Side-chain requirements for a minibinder against a phage gp6-like head-tail connector protein

This site on the phage gp6-like head-tail connector protein poses a mixed chemical problem. A binder must cover hydrophobic side chains on neighbouring helices while accommodating the exposed backbone groups and charged residues around them. All structures and binding outcomes described here are computational estimates, with no measurement behind them.

Target sequence: MAVTRDEAKLYLRIDNDVEDALIDNLIQSSTTTVENVLRHPLSDYTTLPEDIKTAILYGVAYLYENRDTADFDAMIKLMRAMLFSYRDEVF

Starting 67-residue binder: MSEEEREVYEELKEFFEEHEEILREYLGIDVEEILDLMAEEGVSPSEAAFYMVRLTREAKRLAAASQ

Co-folded model of the target and the binder:
């Protein structure tokens, strides 16, 4: 996992274990979304850039706060902007 | 600045417009002004996006603390 549960809990300011399973699911969803934006798996990086970890954490926080009202298109658009400099160059 | 970068900056202005009130009230920041300044200073759209996310999160924290 590019982002650990402990890192996500610290970012969300959560100090208990009540929602651990939810947080794991959000990490997976946000990580998959970031990989789709980048158009390659994160395993391609030898050392994961901090900006990519921050984009994942943004997605976790957004989904955690807006589970019933999430606008995935808006989230993805912001992730595209955040990761603009990390777009993979073909050839 | 490239045309592609200019387009991303315009998208950022649109995206963060919904947070303009808390940014202005709690941090004294106008969304269009700060993004125009960053573009003028040569900040990349990626850096600008990360900065705006951080500022919005801080403004939300301050708003919650004042309740």
């Amino acid at each position: 996992m590019a982002v650990t549960r402990d890192e996500a809990k610290l970012y969300l300011r959560i100090d208990n274990d009540v929602e651990d399973a939810l947080i794991d699911n959000l990490i997976q969803s946000s990580t998959t979304t970031v990989e789709n934006v980048l158009r390659h798996p994160l395993s391609d990086y030898t050392t994961l850039p901090e900006d990519i970890k921050t984009a994942i954490l943004y997605g976790v926080a957004y989904l955690y706060e807006n589970r019933d009202t999430a606008d995935f298109d808006a989230m993805i658009k912001l992730m595209r902007a955040m990761l603009f400099s990390y777009r993979d160059e073909v050839f | 600045m490239s045309e592609e970068e200019r387009e991303v900056y315009e998208e950022l202005k649109e995206f963060f417009e919904e947070h303009e009130e808390i940014l202005r009230e709690y941090l004294g920041i106008d969304v269009e002004e700060i993004l125009d300044l960053m573009a003028e200073e040569g900040v990349s759209p990626s850096e600008a996006a990360f900065y705006m996310v951080r500022l919005t999160r801080e403004a939300k924290r301050l708003a919650a603390a004042s309740q």

On the binder's first helix, Glu4, Glu5 and Val8 gather around target Phe84, while Phe15 and Phe16 meet target Leu78. On its third helix, Ser46 hydrogen-bonds to the target backbone, Ala49, Phe50 and Val53 surround target Met82, and Arg57 and Arg61 reach target Tyr11 and Arg13, respectively. Each trial mutates the best binder so far, called the reference, and is compared with it.

Trial 1 introduces Glu11Asp and Val53Ala, and the model finds the variant far more likely to bind. Asp11 rests against target Lys77, a complementary charge, whereas Glu11 has no consistent partner. Ala53 gives up valine's packing on target Tyr58 and Leu78 and only grazes Met82, yet binder Leu12, Phe50 and Arg57 all gain contacts. The smaller residue may let the helices settle more closely, although the two effects cannot be separated. Both mutations are carried forward.

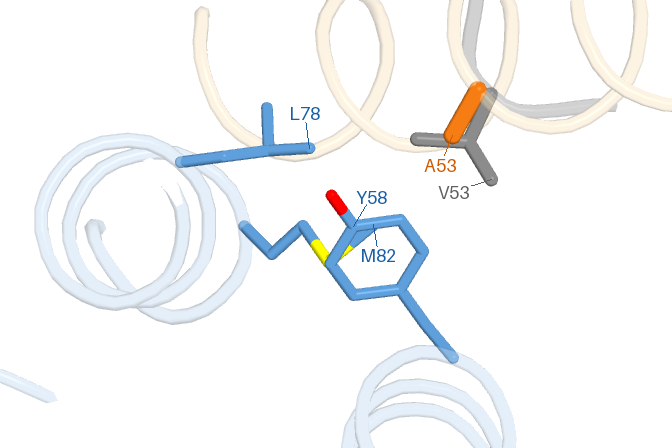
Binder Val53Ala, with the old side chain in gray, the new one in orange, and target Tyr58, Leu78 and Met82 in blue. Throughout, dashed lines are the polar contacts of just the one model drawn; some don't hold up in repeat predictions, and the text doesn't count them.

Trial 2 pairs Glu5Phe with Phe50Ser, making binding far less likely by the model. In the reference, Glu5 lies against target Phe84, and Phe50 covers target Asp51, Thr54, Ala55 and Met82. The variant cannot be placed reliably, so its contacts are unknown, but serine is plausibly too small and polar to replace the ring. Neither mutation is kept.

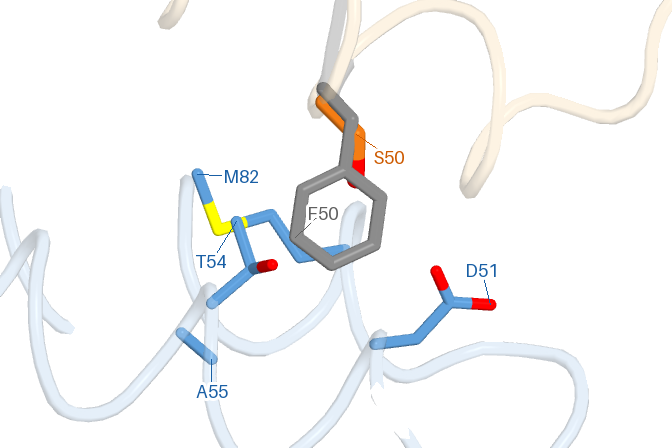
Binder Phe50Ser beside target Asp51, Thr54, Ala55 and Met82.

In trial 3, Ser46Met and Phe50Ile give a design predicted to be much less likely to bind. No dependable arrangement emerges, and the reference stands. Ser46 hydrogen-bonds to target Ser85 and the nearby backbone, a role for which the bulkier methionine, lacking a hydroxyl, seems poorly suited. Isoleucine's branching near the backbone may also hinder packing at position 50.

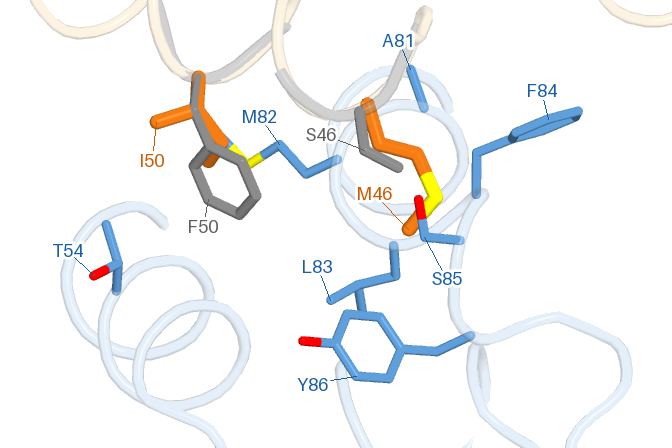
Binder Ser46Met and Phe50Ile, overlaid on the reference pose, with target Thr54, Met82 and Ser85.

Trial 4 tests Ala49Leu with Arg57Ile, and modelled binding becomes far less likely. Ala49 sits against target Ala81 and Met82, where leucine may not fit. Isoleucine also lacks the chemistry for Arg57's hydrogen bonds to target Tyr11 and salt bridge to target Glu65. With no trustworthy structure, either explanation remains possible, and both mutations are dropped.

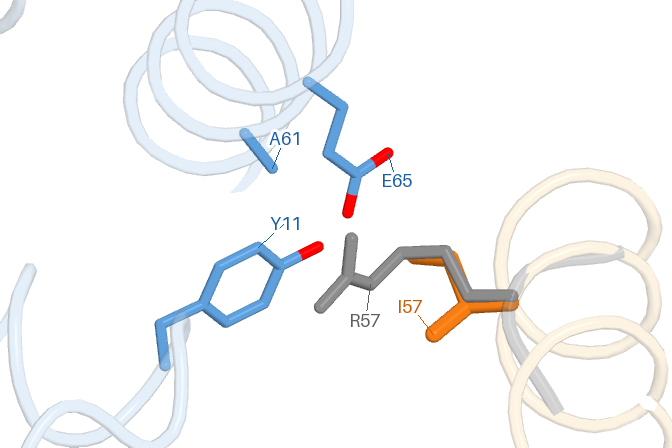
Binder Arg57Ile, superimposed on the reference pose, near target Tyr11, Ala61 and Glu65.

Trial 5 combines Ser44Asn and Phe50His, leaving the design much less likely to bind according to the model. In a binder loop, Asn44 turns a marginal contact with target Ser85 into a hydrogen bond. His50 retains packing on target Asp51, Thr54 and Met82, loses Ala55, and hydrogen-bonds to the Met82 backbone. These contacts do not readily explain so large a decline, though burying polar groups may cost more than their new bonds repay. The reference is unchanged.

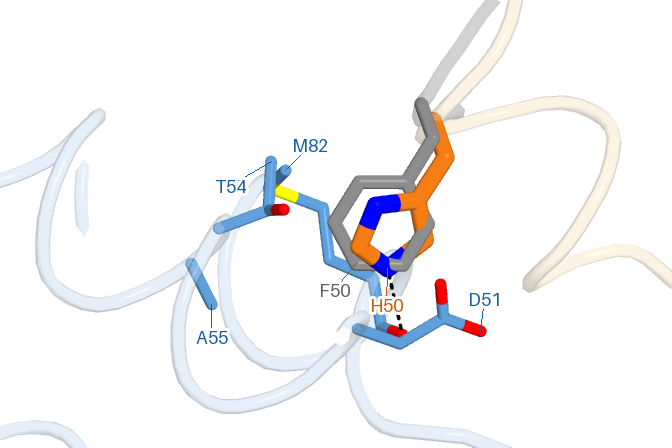
Binder Phe50His among target Asp51, Thr54, Ala55 and Met82.

With Glu5Thr and Ala49Val, the design in trial 6 is far less likely to bind, by the model, and is set aside. Its position on the target is uncertain. Threonine may shorten the reach toward target Phe84, while valine's extra methyl groups may crowd target Ala81 and Met82.

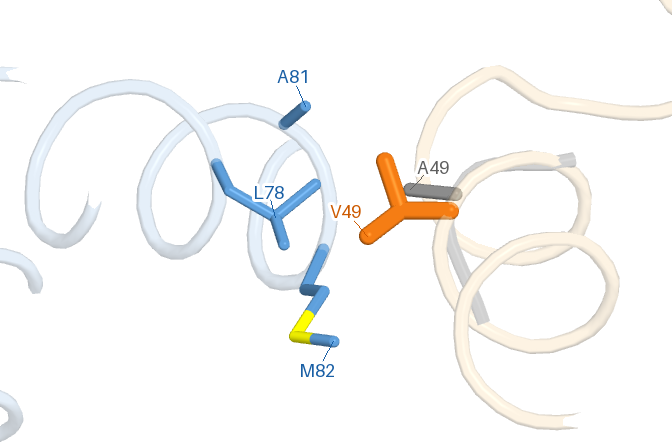
Binder Ala49Val, placed in the reference pose, with target Leu78, Ala81 and Met82.

Trial 7 makes Phe50Thr and Arg57Lys, and the predicted likelihood of binding falls sharply. No convincing complex is obtained. Threonine offers target Met82 much less nonpolar surface than phenylalanine does. Lysine preserves the charge facing target Glu65 but may not reproduce arginine's hydrogen bonding to target Tyr11. Either could contribute, and neither is retained.

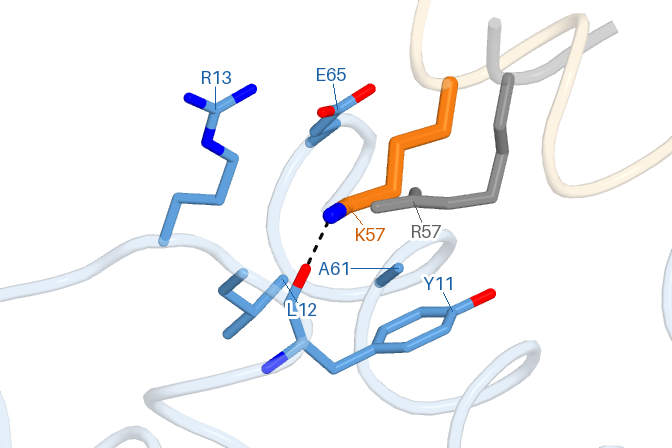
Binder Arg57Lys near target Tyr11, Arg13 and Glu65.

Trial 8 introduces Ser46Thr alone, which the model rates far more likely to bind. Threonine preserves serine's hydrogen bonds to target Ser85 and to the backbone of Met82, Phe84 and Ser85. It adds packing on target Met82 and Ser85 and a backbone-to-backbone hydrogen bond with Ala81. Elsewhere, binder Phe15 reaches target Tyr62, and binder Arg57 exchanges its salt bridge with target Glu65 for packing on Tyr58. The added methyl group probably fills spare space while the hydroxyl keeps its partners. This variant becomes the reference.

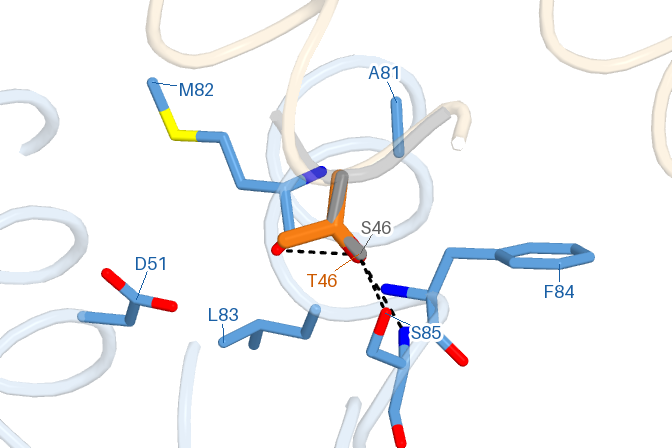
Binder Ser46Thr with target Ala81, Met82, Phe84 and Ser85.

Trial 9 brings together Glu5Val, Asp11Glu, Pro45Ile and Thr46Tyr, and binding is computed to be much less likely. In the reference, Glu5 and Pro45 touch target Phe84, and Asp11 meets target Lys77. Tyrosine has a hydroxyl but probably holds it too far out to maintain Thr46's bonds. The variant has no reliable placement, and the mutations are discarded without any one being singled out.

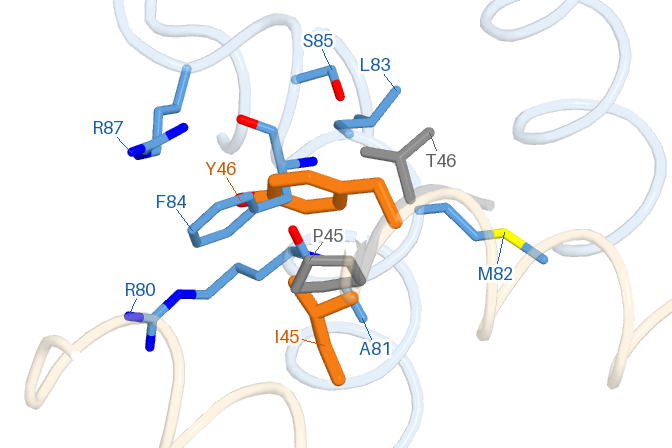
Binder Thr46Tyr and Pro45Ile, overlaid on the reference pose, beside target Met82, Phe84 and Ser85.

In trial 10, Glu4Asp, Phe16Trp, Phe50Val and Arg61Met make the design far less likely to bind in the model. Its geometry is unresolved. Aspartate may fall short of Glu4's salt bridge to target Arg87, tryptophan may crowd target Leu78, and valine may leave space around target Thr54 and Met82. Any relief from removing Arg61's positive charge beside target Arg13 is insufficient, and the reference stays.

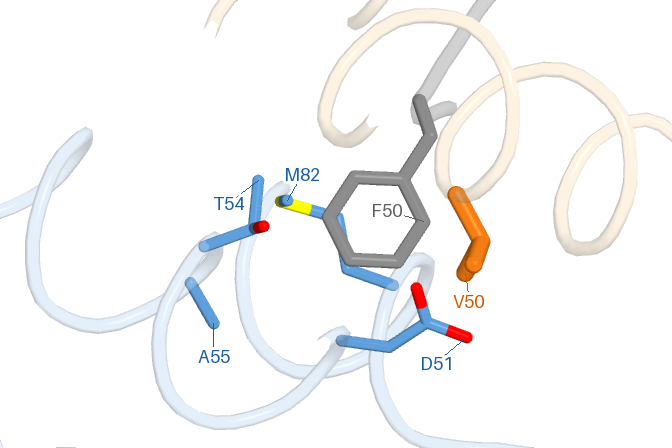
Binder Phe50Val with target Asp51, Thr54, Ala55 and Met82.

Trial 11 tests Ala49Met by itself, and the model judges binding far less likely. No credible complex results, so alanine stays. Here the loss belongs to position 49 alone. Since even a flexible hydrophobic chain is disfavored, the space against target Ala81 and Met82 appears to admit little more than a methyl group, consistent with the leucine and valine variants.

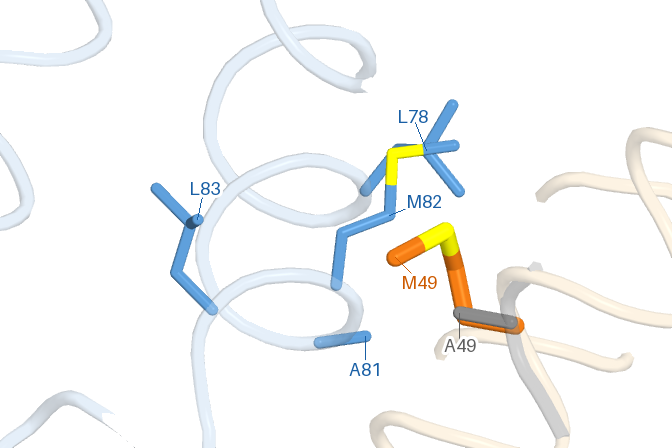
Binder Ala49Met, superimposed on the reference pose, near target Leu78, Ala81 and Met82.

Trial 13's predecessor in the series, trial 12, pairs Thr46Val with Arg57Phe, giving a variant predicted to be much less likely to bind. Valine resembles threonine in shape but lacks the hydroxyl for bonding around target Ser85. Phenylalanine might lie against target Tyr11 and Tyr58, as Arg57 does, but its ring cannot hydrogen-bond to the Tyr11 backbone. Without a dependable structure, lost polar contacts remain an inference. Both mutations are rejected.

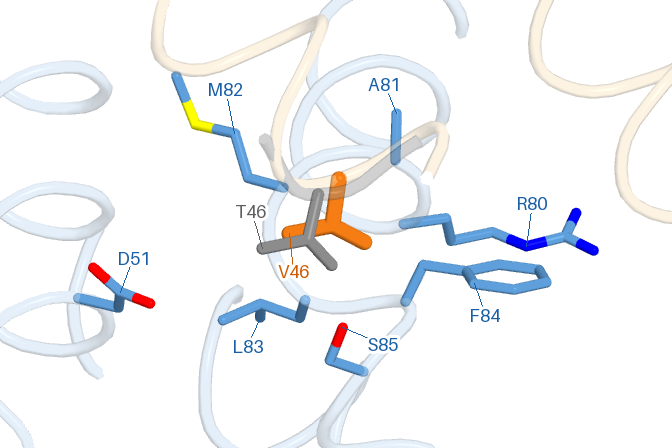
Binder Thr46Val, placed in the reference pose, with target Ala81, Met82, Phe84 and Ser85.

Trial 13 combines Glu18Pro, Phe50Leu, Tyr51Leu and Leu62Arg, and by the model the result is far less likely to bind. Leu50 keeps contact with target Asp51, Thr54 and Met82 but not Ala55. Pro18 loses a glancing contact with target Asn66, while binder positions 51 and 62 have no consistent partner before or after. Binder Phe15 and Arg57 leave target Tyr62 and Tyr58, respectively, although Arg57 regains its salt bridge to target Glu65. Proline may distort the first helix, but the cause is not isolated. The reference holds.

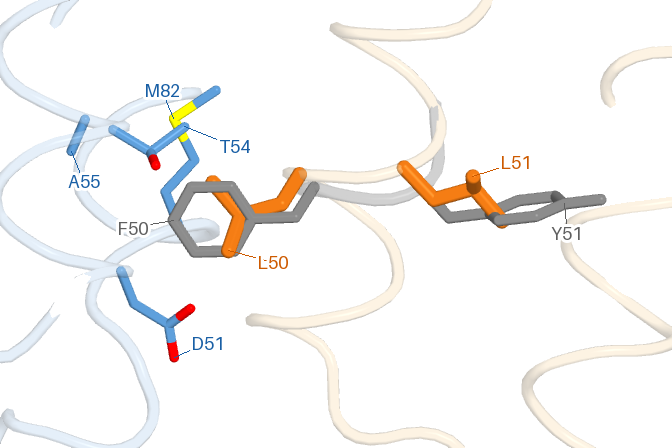
Binder Phe50Leu and Tyr51Leu with target Asp51, Thr54, Ala55 and Met82.

With Leu12Ile and Arg61Glu, trial 14 yields a design that the model considers more likely to bind. Ile12 touches target Ala81 just as leucine does. Glu61 replaces a positive charge close to target Arg13 with a salt bridge, while binder Arg57 loses its packing on target Tyr58. Turning repulsion into attraction is the likeliest explanation, although isoleucine may contribute. Both mutations enter the reference.

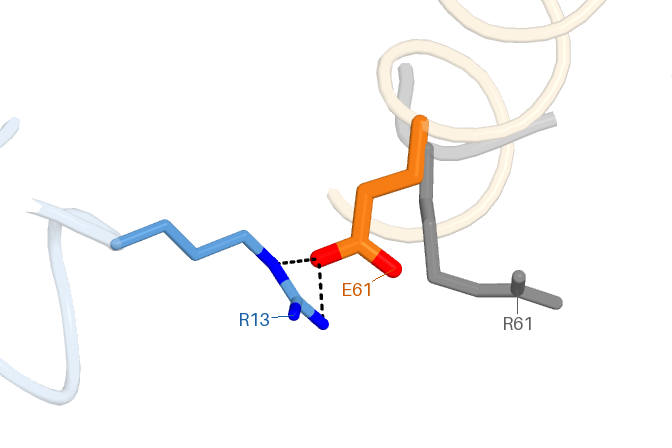
Binder Arg61Glu beside target Arg13.

Trial 15 introduces Ala49Ile and Lys60Asn, and predicted binding is far less likely. The variant cannot be positioned with confidence and is dropped. Isoleucine presumably crowds target Ala81 and Met82, as inferred for other large residues here, and neutral asparagine cannot maintain Lys60's salt bridge to target Glu65.

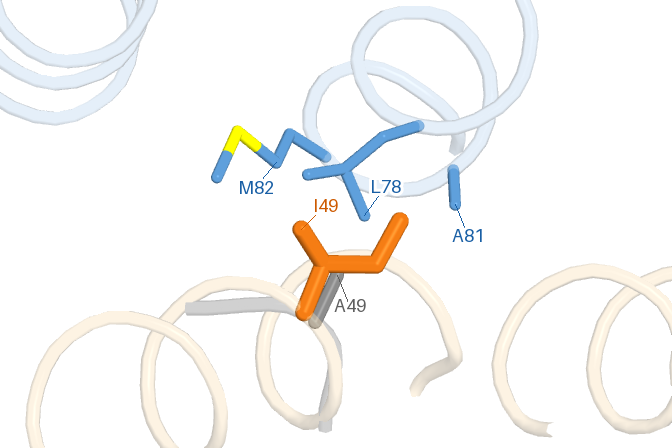
Binder Ala49Ile, overlaid on the reference pose, with target Leu78, Ala81 and Met82.

In trial 16, Val8Leu, Phe50Leu, Arg54Ala and Thr56Ser make the design more likely to bind, by the model. Leu8 keeps valine's contacts with target Ala81 and Phe84 and extends to Arg80. Leu50 covers target Asp51, Thr54 and Met82 but loses Ala55. Ser56 newly brushes target Tyr58, and binder position 54 remains without a regular partner. Binder Phe16 and Arg57 also gain packing on target Tyr58, and Thr46 adds a hydrogen bond to the target Ala81 backbone. Credit cannot be assigned individually, but leucine is evidently tolerated at position 50, suggesting that its companions account for the decline in trial 13. All four mutations are kept.

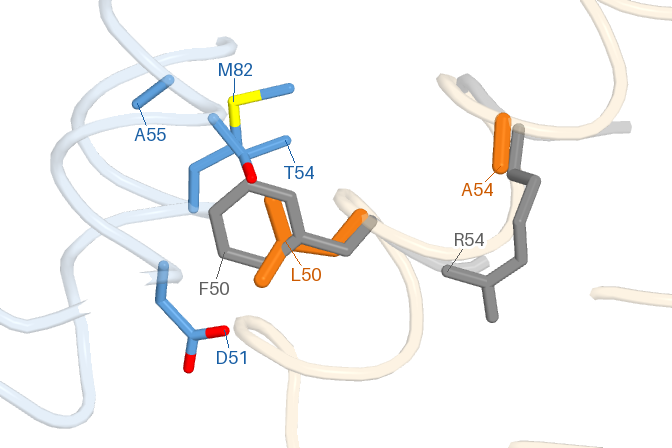
Binder Phe50Leu and Arg54Ala with target Asp51, Thr54, Ala55 and Met82.

The best design overall carries Val8Leu, Glu11Asp, Leu12Ile, Ser46Thr, Phe50Leu, Val53Ala, Arg54Ala, Thr56Ser and Arg61Glu. Its interface is confidently predicted, and the model finds it far more likely to bind than the starting binder.

Final sequence: MSEEERELYEDIKEFFEEHEEILREYLGIDVEEILDLMAEEGVSPTEAALYMAALSREAKELAAASQ

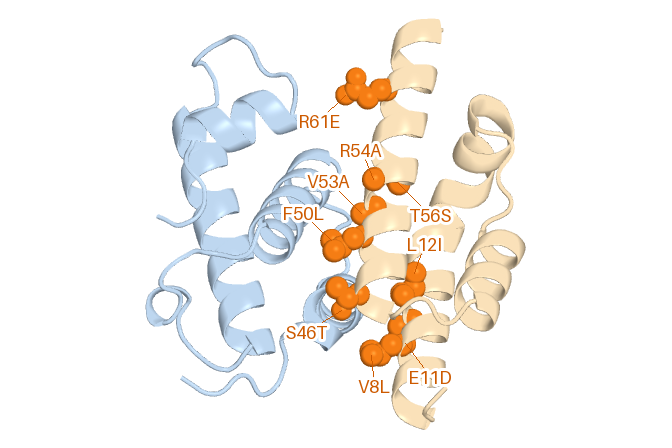
The final complex, with the target in pale blue, the binder in pale orange, and side chains that differ from the start as orange spheres.

The predictions favor a close fit around target Ala81, Met82 and Ser85. Binder position 46 does best with threonine, which combines hydrogen bonding with compact packing, and position 49 with alanine. Position 50 accepts hydrophobic phenylalanine or leucine. On the first helix, Leu8, Ile12, Phe15 and Phe16 supply nonpolar cover, and on the third a small Ala53 meets target Tyr58. Around this core, the favored charges are complementary: binder Glu4, Asp11 and Glu61 face target Arg87, Lys77 and Arg13, while binder Arg57 and Lys60 pair with target Glu65. The clearest change to avoid is enlarging position 49. More tentatively, because these mutations occur only in combinations, the predictions disfavor bulky or hydroxyl-free residues at 46, polar or beta-branched residues at 50, replacement of Arg57, and proline within the first helix.